Designing an antibody Fv against an SRPBCC family protein

The target is an SRPBCC family protein from Roseobacteraceae: MTKTSASVSFATHIDAPLDAVRAAVHDPAWSNWIPFLKSDTCHGDTAGSARVCVMAHPDPQLDGYELRETIVENDRDTGRFGYAIKNPPFPVENLGGVVTTEQTDNGVLAIWTAHFDADPAVLEEIRPMMVQSYHAAFQGLESHANKA

The starting Fv, numbered sequentially along its heavy and light chains, is: VH: DVQLQESGPSLVKPSQTLSLTCSVTGDSITLFERSWIRKFPGNRLEYMGYVASEESTQYNPSLKSRISITRDTSKNQYYLDLNSVTTEDTATYYCANKGVLYWGQGTLVTVSA VL: DIVLTQSPATLSVTPGNSVSLSCRASQSVESSLHWYQQKSHESPRLLIKYGSQRVSGIPSRFRGRGRGTRFRLSINSVETEDFGMYFCQQDFEDPLTFGGGTKLEIK

Computed backbone of the complex, before any changes:
């Protein structure tokens, strides 16, 4: 089998002020609102900065996994935060993602898009896990943003 | 519960190919890279390599011309082939996932005429 | 290849005393350094991952620390079941490598 380019997205409207949502997203310490992160260590908040995220997961193979990341973009004015992962926990290549936020009449539209290269069988197994994770993360983001 | 079990011959003659099977239960081999590690007499460990997919492998450079790691996802098994063995390849062979959280029990393979 | 140098090669200790084992990497591995125990006739067992994260079920007397090139594994109040081989292993870059091991034996 040959690895192919893949993309997984999840979008939802968040019922919270845009400024509060963007304050959380554009702070690289995402463990503050993401339920599947135990902790993080951030070495800056600009493109090129390193971030280490420690996973929380019921599978022992993933629990405590230390994701080594590079921030690719962090533009609060346009509502874009991008990252790349050097050591994916699955057999994928070129793993990265972008979270965007935009004010709409229905609340803040938040979109999490991941991109990577994977074998089709790997993609089929991880796609629903990623969607569920992004859904849970945006629920945490809404709760966090409303506490501020 | 994740279990890994090595199987294959315990004695191989020099110049032959050493072939081992790792049977995995309680986990799909699709999601995590699957590896082979060996322990020589004298307690030295060597990471031999891993397979992530049929076209994605990483091998220890010291073994690159002799090693092949493959998998069969329908049987949830993966395999080691080590060609042209010598007595220096006598070791206990372990299968493990790349994160090395789960190890098989190990199988001693002796290379002897 | 990243070389991991473990010291001492052998450490003799009376049960109840505490020990510290060293692992030095030939280049920075950041936190990607893991510790294993292997007793006679057993498979290796992961004790500490990422320098300091104790694996579930591992007794609290095992503690890891370090980052970059220097790592230590401490065992407070060694118990008779702790005797055996201890290995460090890096997965910062391929090929993954192990240290040469430290043998912890009864004095």
């Amino acid at each position: 089998m040959t690895k192919t380019s893949a993309s997984v997205s999840f979008a939802t409207h968040i019922d919270a002020p845009l400024d509060a949502v963007r304050a959380a997203v554009h702070d690289p310490a995402w463990s503050n609102w993401i339920p599947f992160l135990k902790s993080d260590t951030c070495h800056g908040d600009t493109a090129g900065s390193a971030r280490v995220c420690v996973m929380a997961h019921p599978d022992p193979q993933l629990d405590g996994y230390e994701l080594r990341e590079t921030i690719v973009e962090n533009d609060r004015d346009t509502g874009r935060f991008g990252y790349a992962i050097k050591n994916p926990p699955f057999p994928v290549e070129n793993l990265g993602g972008v979270v965007t936020t935009e004010q709409t009449d229905n609340g803040v539209l938040a979109i999490w898009t991941a991109h990577f290269d994977a074998d089709p069988a790997v993609l089929e197994e991880i796609r629903p896990m990623m969607v569920q994770s992004y859904h849970a993360a945006f629920q945490g983001l809404e709760s966090h943003a409303n506490k501020a | 519960d994740v279990q890994l079990q090595e199987s294959g011959p315990s004695l191989v003659k020099p110049s032959q190919t050493l072939s081992l099977t790792c049977s995995v239960t309680g986990d799909s081999i699709t999601l995590f890279e699957r590896s082979w590690i060996r322990k020589f007499p004298g307690n030295r460990l060597e990471y031999m390599g891993y397979v992530a997919s049929e076209e994605s492998t990483q091998y220890n450079p010291s073994l690159k011309s002799r090693i092949s790691i493959t998998r069969d996802t329908s049987k949830n098994q993966y395999y080691l082939d080590l060609n042209s063995v010598t007595t220096e390849d006598t070791a206990t062979y372990y299968c493990a996932n790349k994160g090395v959280l789960y190890w098989g029990q190990g199988t001693l393979v002796t290379v002897s005429a | 290849d990243i070389v991991l140098t473990q010291s001492p090669a052998t450490l003799s200790v009376t049960p109840g005393n505490s020990v510290s084992l060293s692992c030095r990497a030939s280049q920075s591995v950041e936190s990607s350094l893991h510790w294993y125990q292997q007793k006679s006739h057993e498979s290796p067992r992961l004790l500490i991952k990422y320098g300091s994260q104790r694996v579930s079920g591992i007794p609290s007397r095992f503690r890891g620390r370090g980052r970059g090139t220097r790592f230590r594994l401490s065992i407070n109040s060694v118990e008779t079941e702790d005797f055996g081989m201890y290995f460090c292993q890096q997965d910062f870059e391929d090929p993954l490598t192990f240290g040469g091991g430290t043998k912890l034996e009864i004095k």

Every structure and effect described here comes from a computed prediction of the interface, not from measurement.

What does heavy S28→Y / light Q53→L do, given that the serine grazes target E125 and the glutamine hydrogen-bonds to target E66 and the G64 backbone? This candidate is predicted to be severely damaging. No reliable binding arrangement emerges, so contacts cannot show which replacement is responsible.

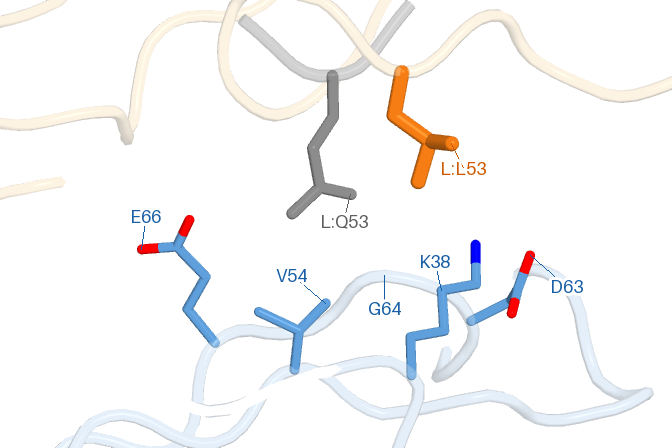
Light Q53→L is shown near target G64 and E66, with the old side chain gray, the new one orange and target residues blue. In every panel, a dashed line is a polar contact in that particular model; a bond that most other predictions lack is treated as absent in the text.

What about heavy T30→L / light Q53→R, which changes the same glutamine and a threonine resting on target E125? The pair is predicted to be damaging. Leucine meets target A121 instead, while arginine touches target V54 and forms a salt bridge with E66. That bridge may not repay the lost bond to target G64.

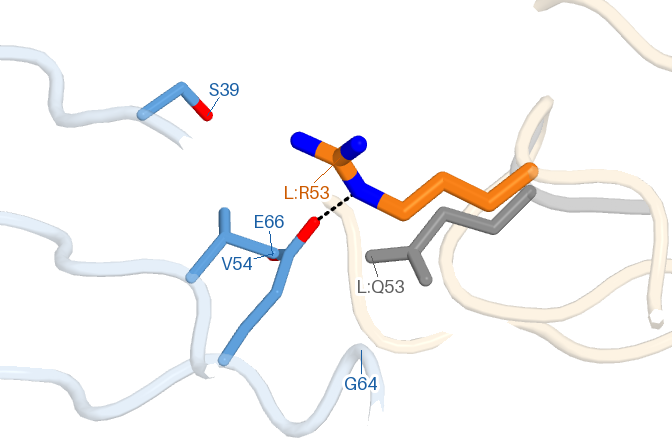
Light Q53→R appears with target V54, G64 and E66.

How does heavy L31→V / light Y50→V fare, where the leucine lies against target F90 and E125 and the tyrosine against Y65 and E66? Severe damage is predicted, and the Fv cannot be placed with confidence. Valine may be too short at either site or both.

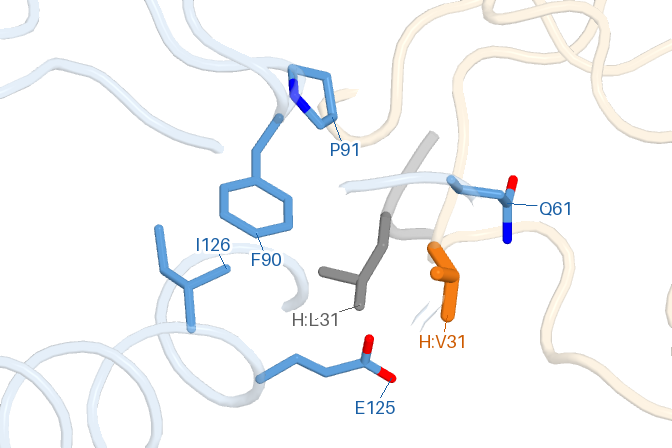
Heavy L31→V, laid onto the earlier design's pose, is shown near target F90 and E125.

What follows from heavy E33→Y / heavy L101→V, when the glutamate only brushes target F90 and P91 and the leucine contacts P60 and Q61? The candidate is predicted to be advantageous and becomes the template for further replacements. Tyrosine packs against target F90 and P91 and bonds to the F90 backbone, while valine keeps P60. An aromatic ring probably suits this nonpolar loop better than a carboxylate, though neither change is tested alone.

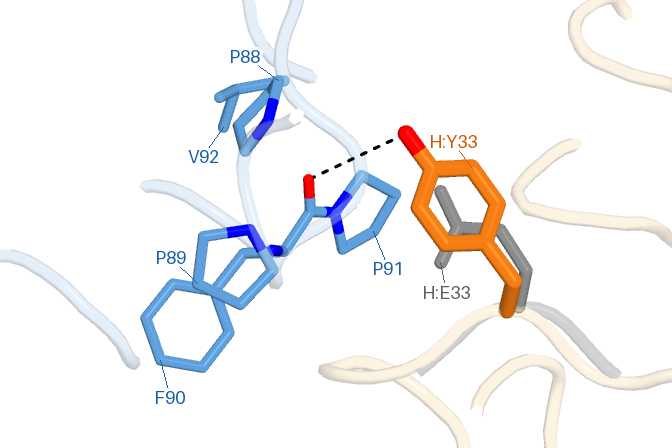
Heavy E33→Y is drawn beside target F90, P91 and V92.

What happens with heavy T30→I / heavy A52→W / heavy V101→I, where threonine touches target A121, V122 and E125, alanine P91, and valine P60? The predicted effect is damaging. Tryptophan reaches target K3 and heavy I101 adds target Q61, but heavy I30 loses target V122 and heavy Y33 stops packing against target F90. The added bulk may disturb the fit.

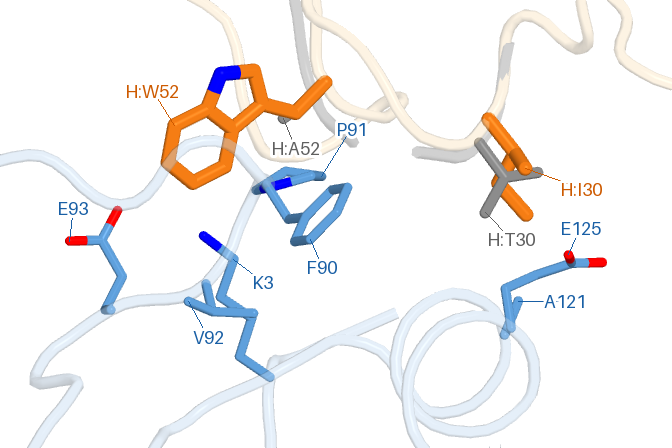
Heavy T30→I / heavy A52→W is shown with target K3, P91, A121 and E125.

Does heavy G99→P matter, at a CDR-H3 position with no lasting target contact? It is predicted to be advantageous and joins the template. Proline rests against target Y65, and the light F92 backbone gains a bond to target R68. The ring likely supplies nonpolar surface and may also stiffen the loop.

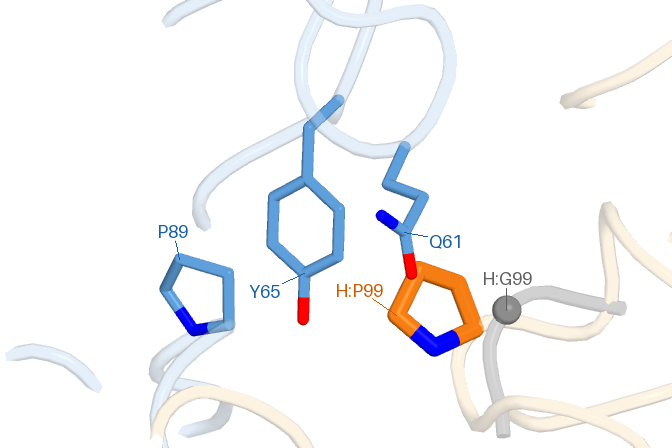
Heavy G99→P appears among target Q61, Y65 and P89.

What of heavy F32→Y / light Q53→R, where the phenylalanine sits against target Q61, L62 and F90 and the glutamine bonds to G64 and E66? This is predicted to be damaging. Tyrosine keeps the same partners, while arginine again trades target G64 for V54 and an E66 salt bridge. That trade is a plausible cause.

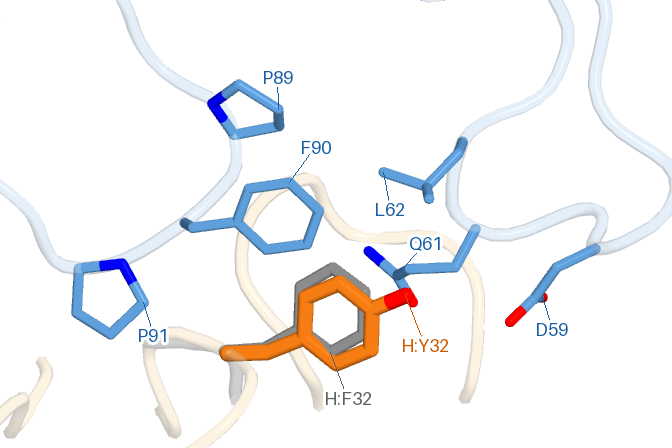
Heavy F32→Y is shown near target Q61, L62 and F90.

And heavy F32→Y / heavy E55→G, which also removes a glutamate skimming target M1 and T2? It is predicted to be tolerated, with no clear change, and the template stays. Tyrosine again keeps the ring's contacts, and glycine makes no lasting ones. This points toward light R53 as the previous candidate's liability.

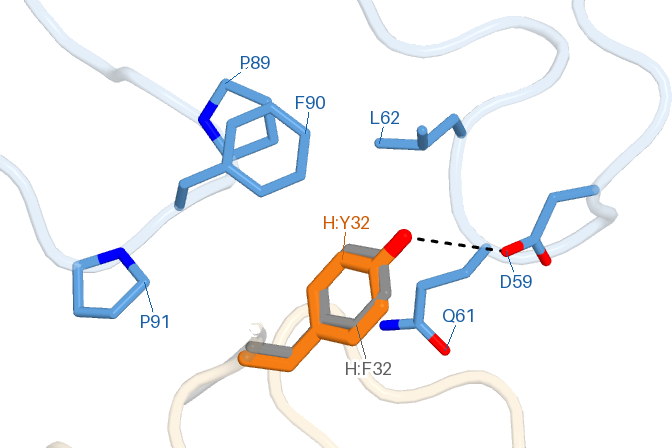
Heavy F32→Y is drawn with target D59, Q61, L62 and F90.

How does heavy S28→K / heavy F32→T compare, with the serine now hydrogen-bonded to target E125 and the ring on Q61, L62 and F90? The prediction is roughly neutral, so the pair is tolerated but not kept. Lysine forms a salt bridge with target E125, while threonine retains only Q61. Better charge pairing may offset lost packing.

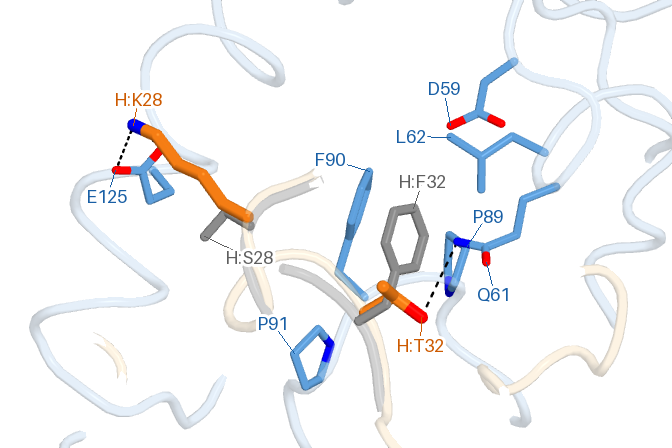
Heavy S28→K / heavy F32→T appears with target Q61, L62, F90 and E125.

What comes of heavy D27→H / heavy N97→H / light Y50→N, when the first two bond to target Q61 and the tyrosine covers Y65 and E66? Together they are predicted to be damaging. Both histidines touch target Q61, with heavy H97 still bonding to it and heavy H27 bonding to target D59. Asparagine bonds to the target G64 backbone but leaves Y65, so new polar contacts may not make up for the missing ring.

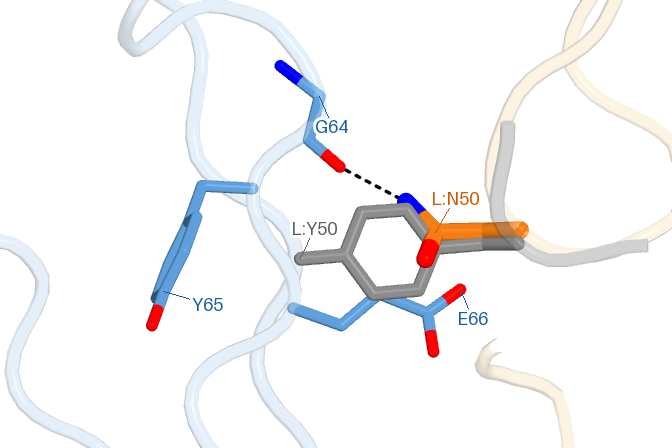
Light Y50→N is shown beside target G64, Y65 and E66.

What about heavy E55→D / heavy V101→A, where glutamate skims target M1 and T2 and valine now lies against Q61? The candidate is predicted to be damaging. Aspartate bonds to the target M1 backbone and touches T2, and alanine still reaches Q61. Light F92 loses its bond to target R68, but the local contacts offer little explanation.

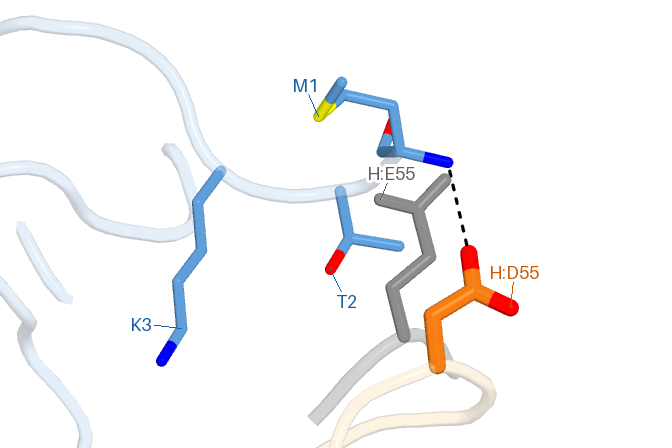
Heavy E55→D is drawn near target M1, T2 and K3.

How does heavy T30→L / heavy L31→R / light S31→R fare, where threonine meets target A121, V122 and E125, leucine meets F90 and M129, and serine bonds to E66? The set is predicted to be advantageous, and all three enter the template. Heavy L30 keeps the three helix contacts. Heavy R31 forms a salt bridge with target D59 and touches E125, while light R31 forms one with target E66. Matching these acidic patches probably helps, though the individual contributions are unknown.

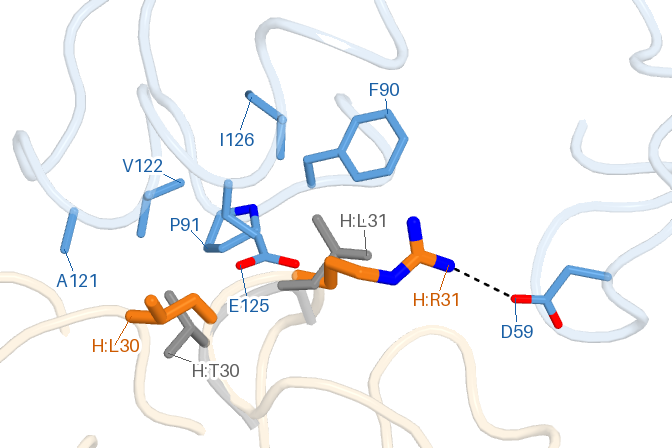
Heavy T30→L / heavy L31→R appears with target D59, A121, V122 and E125.

What does heavy P99→E / heavy Y102→G / light E30→L do, given that proline engages target Q61 and Y65, tyrosine D59 and Q61, and glutamate only grazes R68? It is predicted to be severely damaging. Heavy E99 still touches target Y65 but lacks the backbone bond to Q61, glycine loses both partners, and leucine remains peripheral. Removing two rings may loosen CDR-H3, and the light R31 salt bridge also disappears.

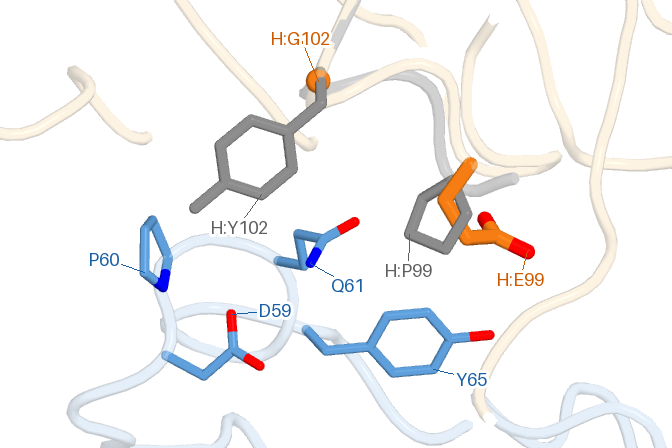
Heavy P99→E / heavy Y102→G is shown with target D59, Q61 and Y65.

What happens with heavy S28→E / light R31→Q / light Y50→M, where serine touches target E125, arginine pairs with E66, and tyrosine lies on Y65 and bonds to the E66 backbone? The predicted damage is large. Glutamate puts negative charge beside target E125, glutamine scarcely reaches E66, and methionine keeps only packing against E66. Repulsion and lost contacts probably both contribute.

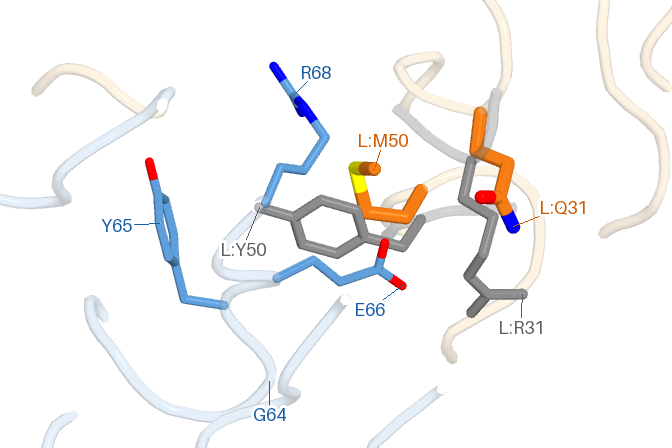
Light R31→Q / light Y50→M is drawn near target Y65, E66 and R68.

What if light R31→L / light Y50→R moves the positive charge between these two partners of target E66? This is predicted to be severely damaging. Light R50 forms a salt bridge with target E66 but lacks the tyrosine's backbone bond and Y65 contact, while leucine disengages. A relocated bridge apparently cannot replace the original pair.

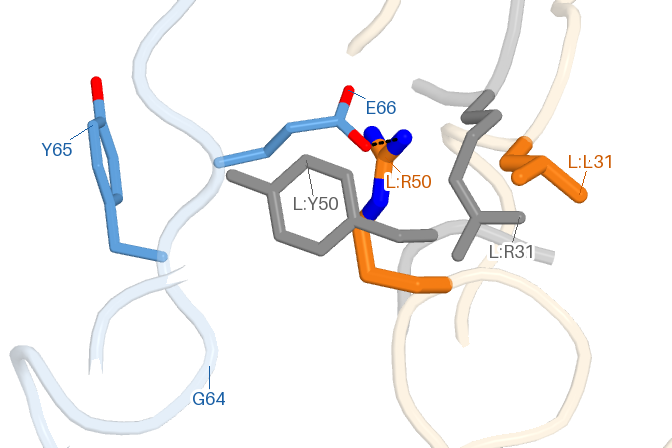
Light R31→L / light Y50→R appears beside target G64, Y65 and E66.

How does heavy E55→A / heavy V101→D compare, with the glutamate brushing target M1 and T2 and the valine against Q61? The prediction is a damaging one. Alanine contacts target M1, but aspartate hardly meets P60 or Q61, and heavy Y102 loses its bond to target D59. A carboxylate likely fits poorly beside this acidic loop.

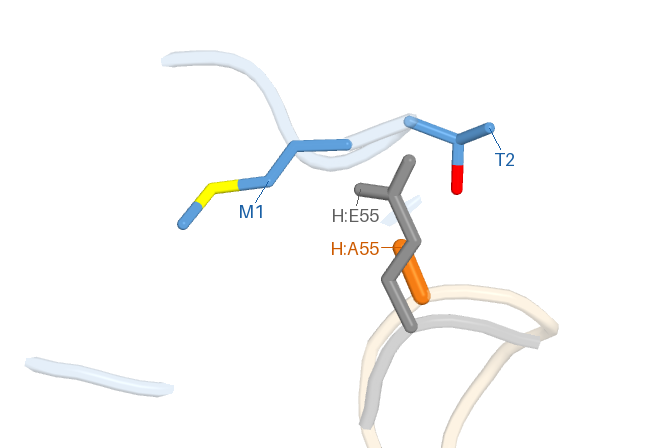
Heavy E55→A is shown with target M1 and T2.

Which design comes out best? It carries heavy T30→L / L31→R / E33→Y / G99→P / L101→V with light S31→R, and its confidently modelled interface is predicted to be far better than the starting one.

Its sequence is: VH: DVQLQESGPSLVKPSQTLSLTCSVTGDSILRFYRSWIRKFPGNRLEYMGYVASEESTQYNPSLKSRISITRDTSKNQYYLDLNSVTTEDTATYYCANKPVVYWGQGTLVTVSA VL: DIVLTQSPATLSVTPGNSVSLSCRASQSVERSLHWYQQKSHESPRLLIKYGSQRVSGIPSRFRGRGRGTRFRLSINSVETEDFGMYFCQQDFEDPLTFGGGTKLEIK

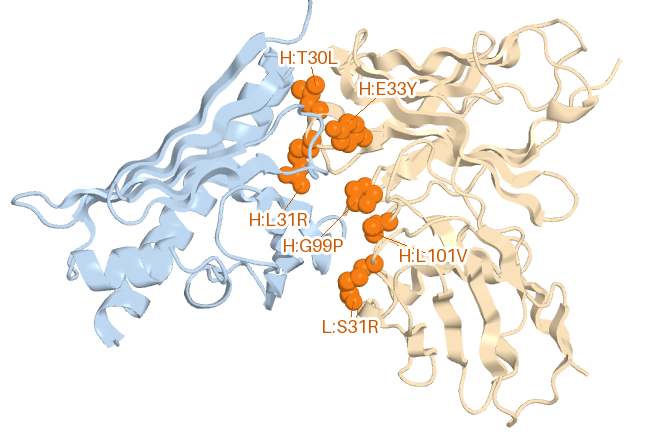
The whole final complex shows the target pale blue, the binder pale orange and the side chains that differ from the start as orange spheres.

What, then, does this target want? The predictions favor a close fit around its D59 to E66 stretch: proline at heavy 99, valine at heavy 101, tyrosines at heavy 102 and light 50, and a glutamine at light 53 that bonds to the target backbone. They also favor arginines at heavy 31 and light 31 for target D59 and E66, tyrosine at heavy 33 for the target's F90 to V92 loop, and leucine at heavy 30 against the helix. Only the proline's benefit is isolated.

In the combinations tried, the predictions disfavor replacing light Y50 or light Q53, stripping the rings from CDR-H3, crowding the interface with extra bulk around heavy 52, and placing acidic side chains at heavy 28, 99 or 101, near the target's own negative charges.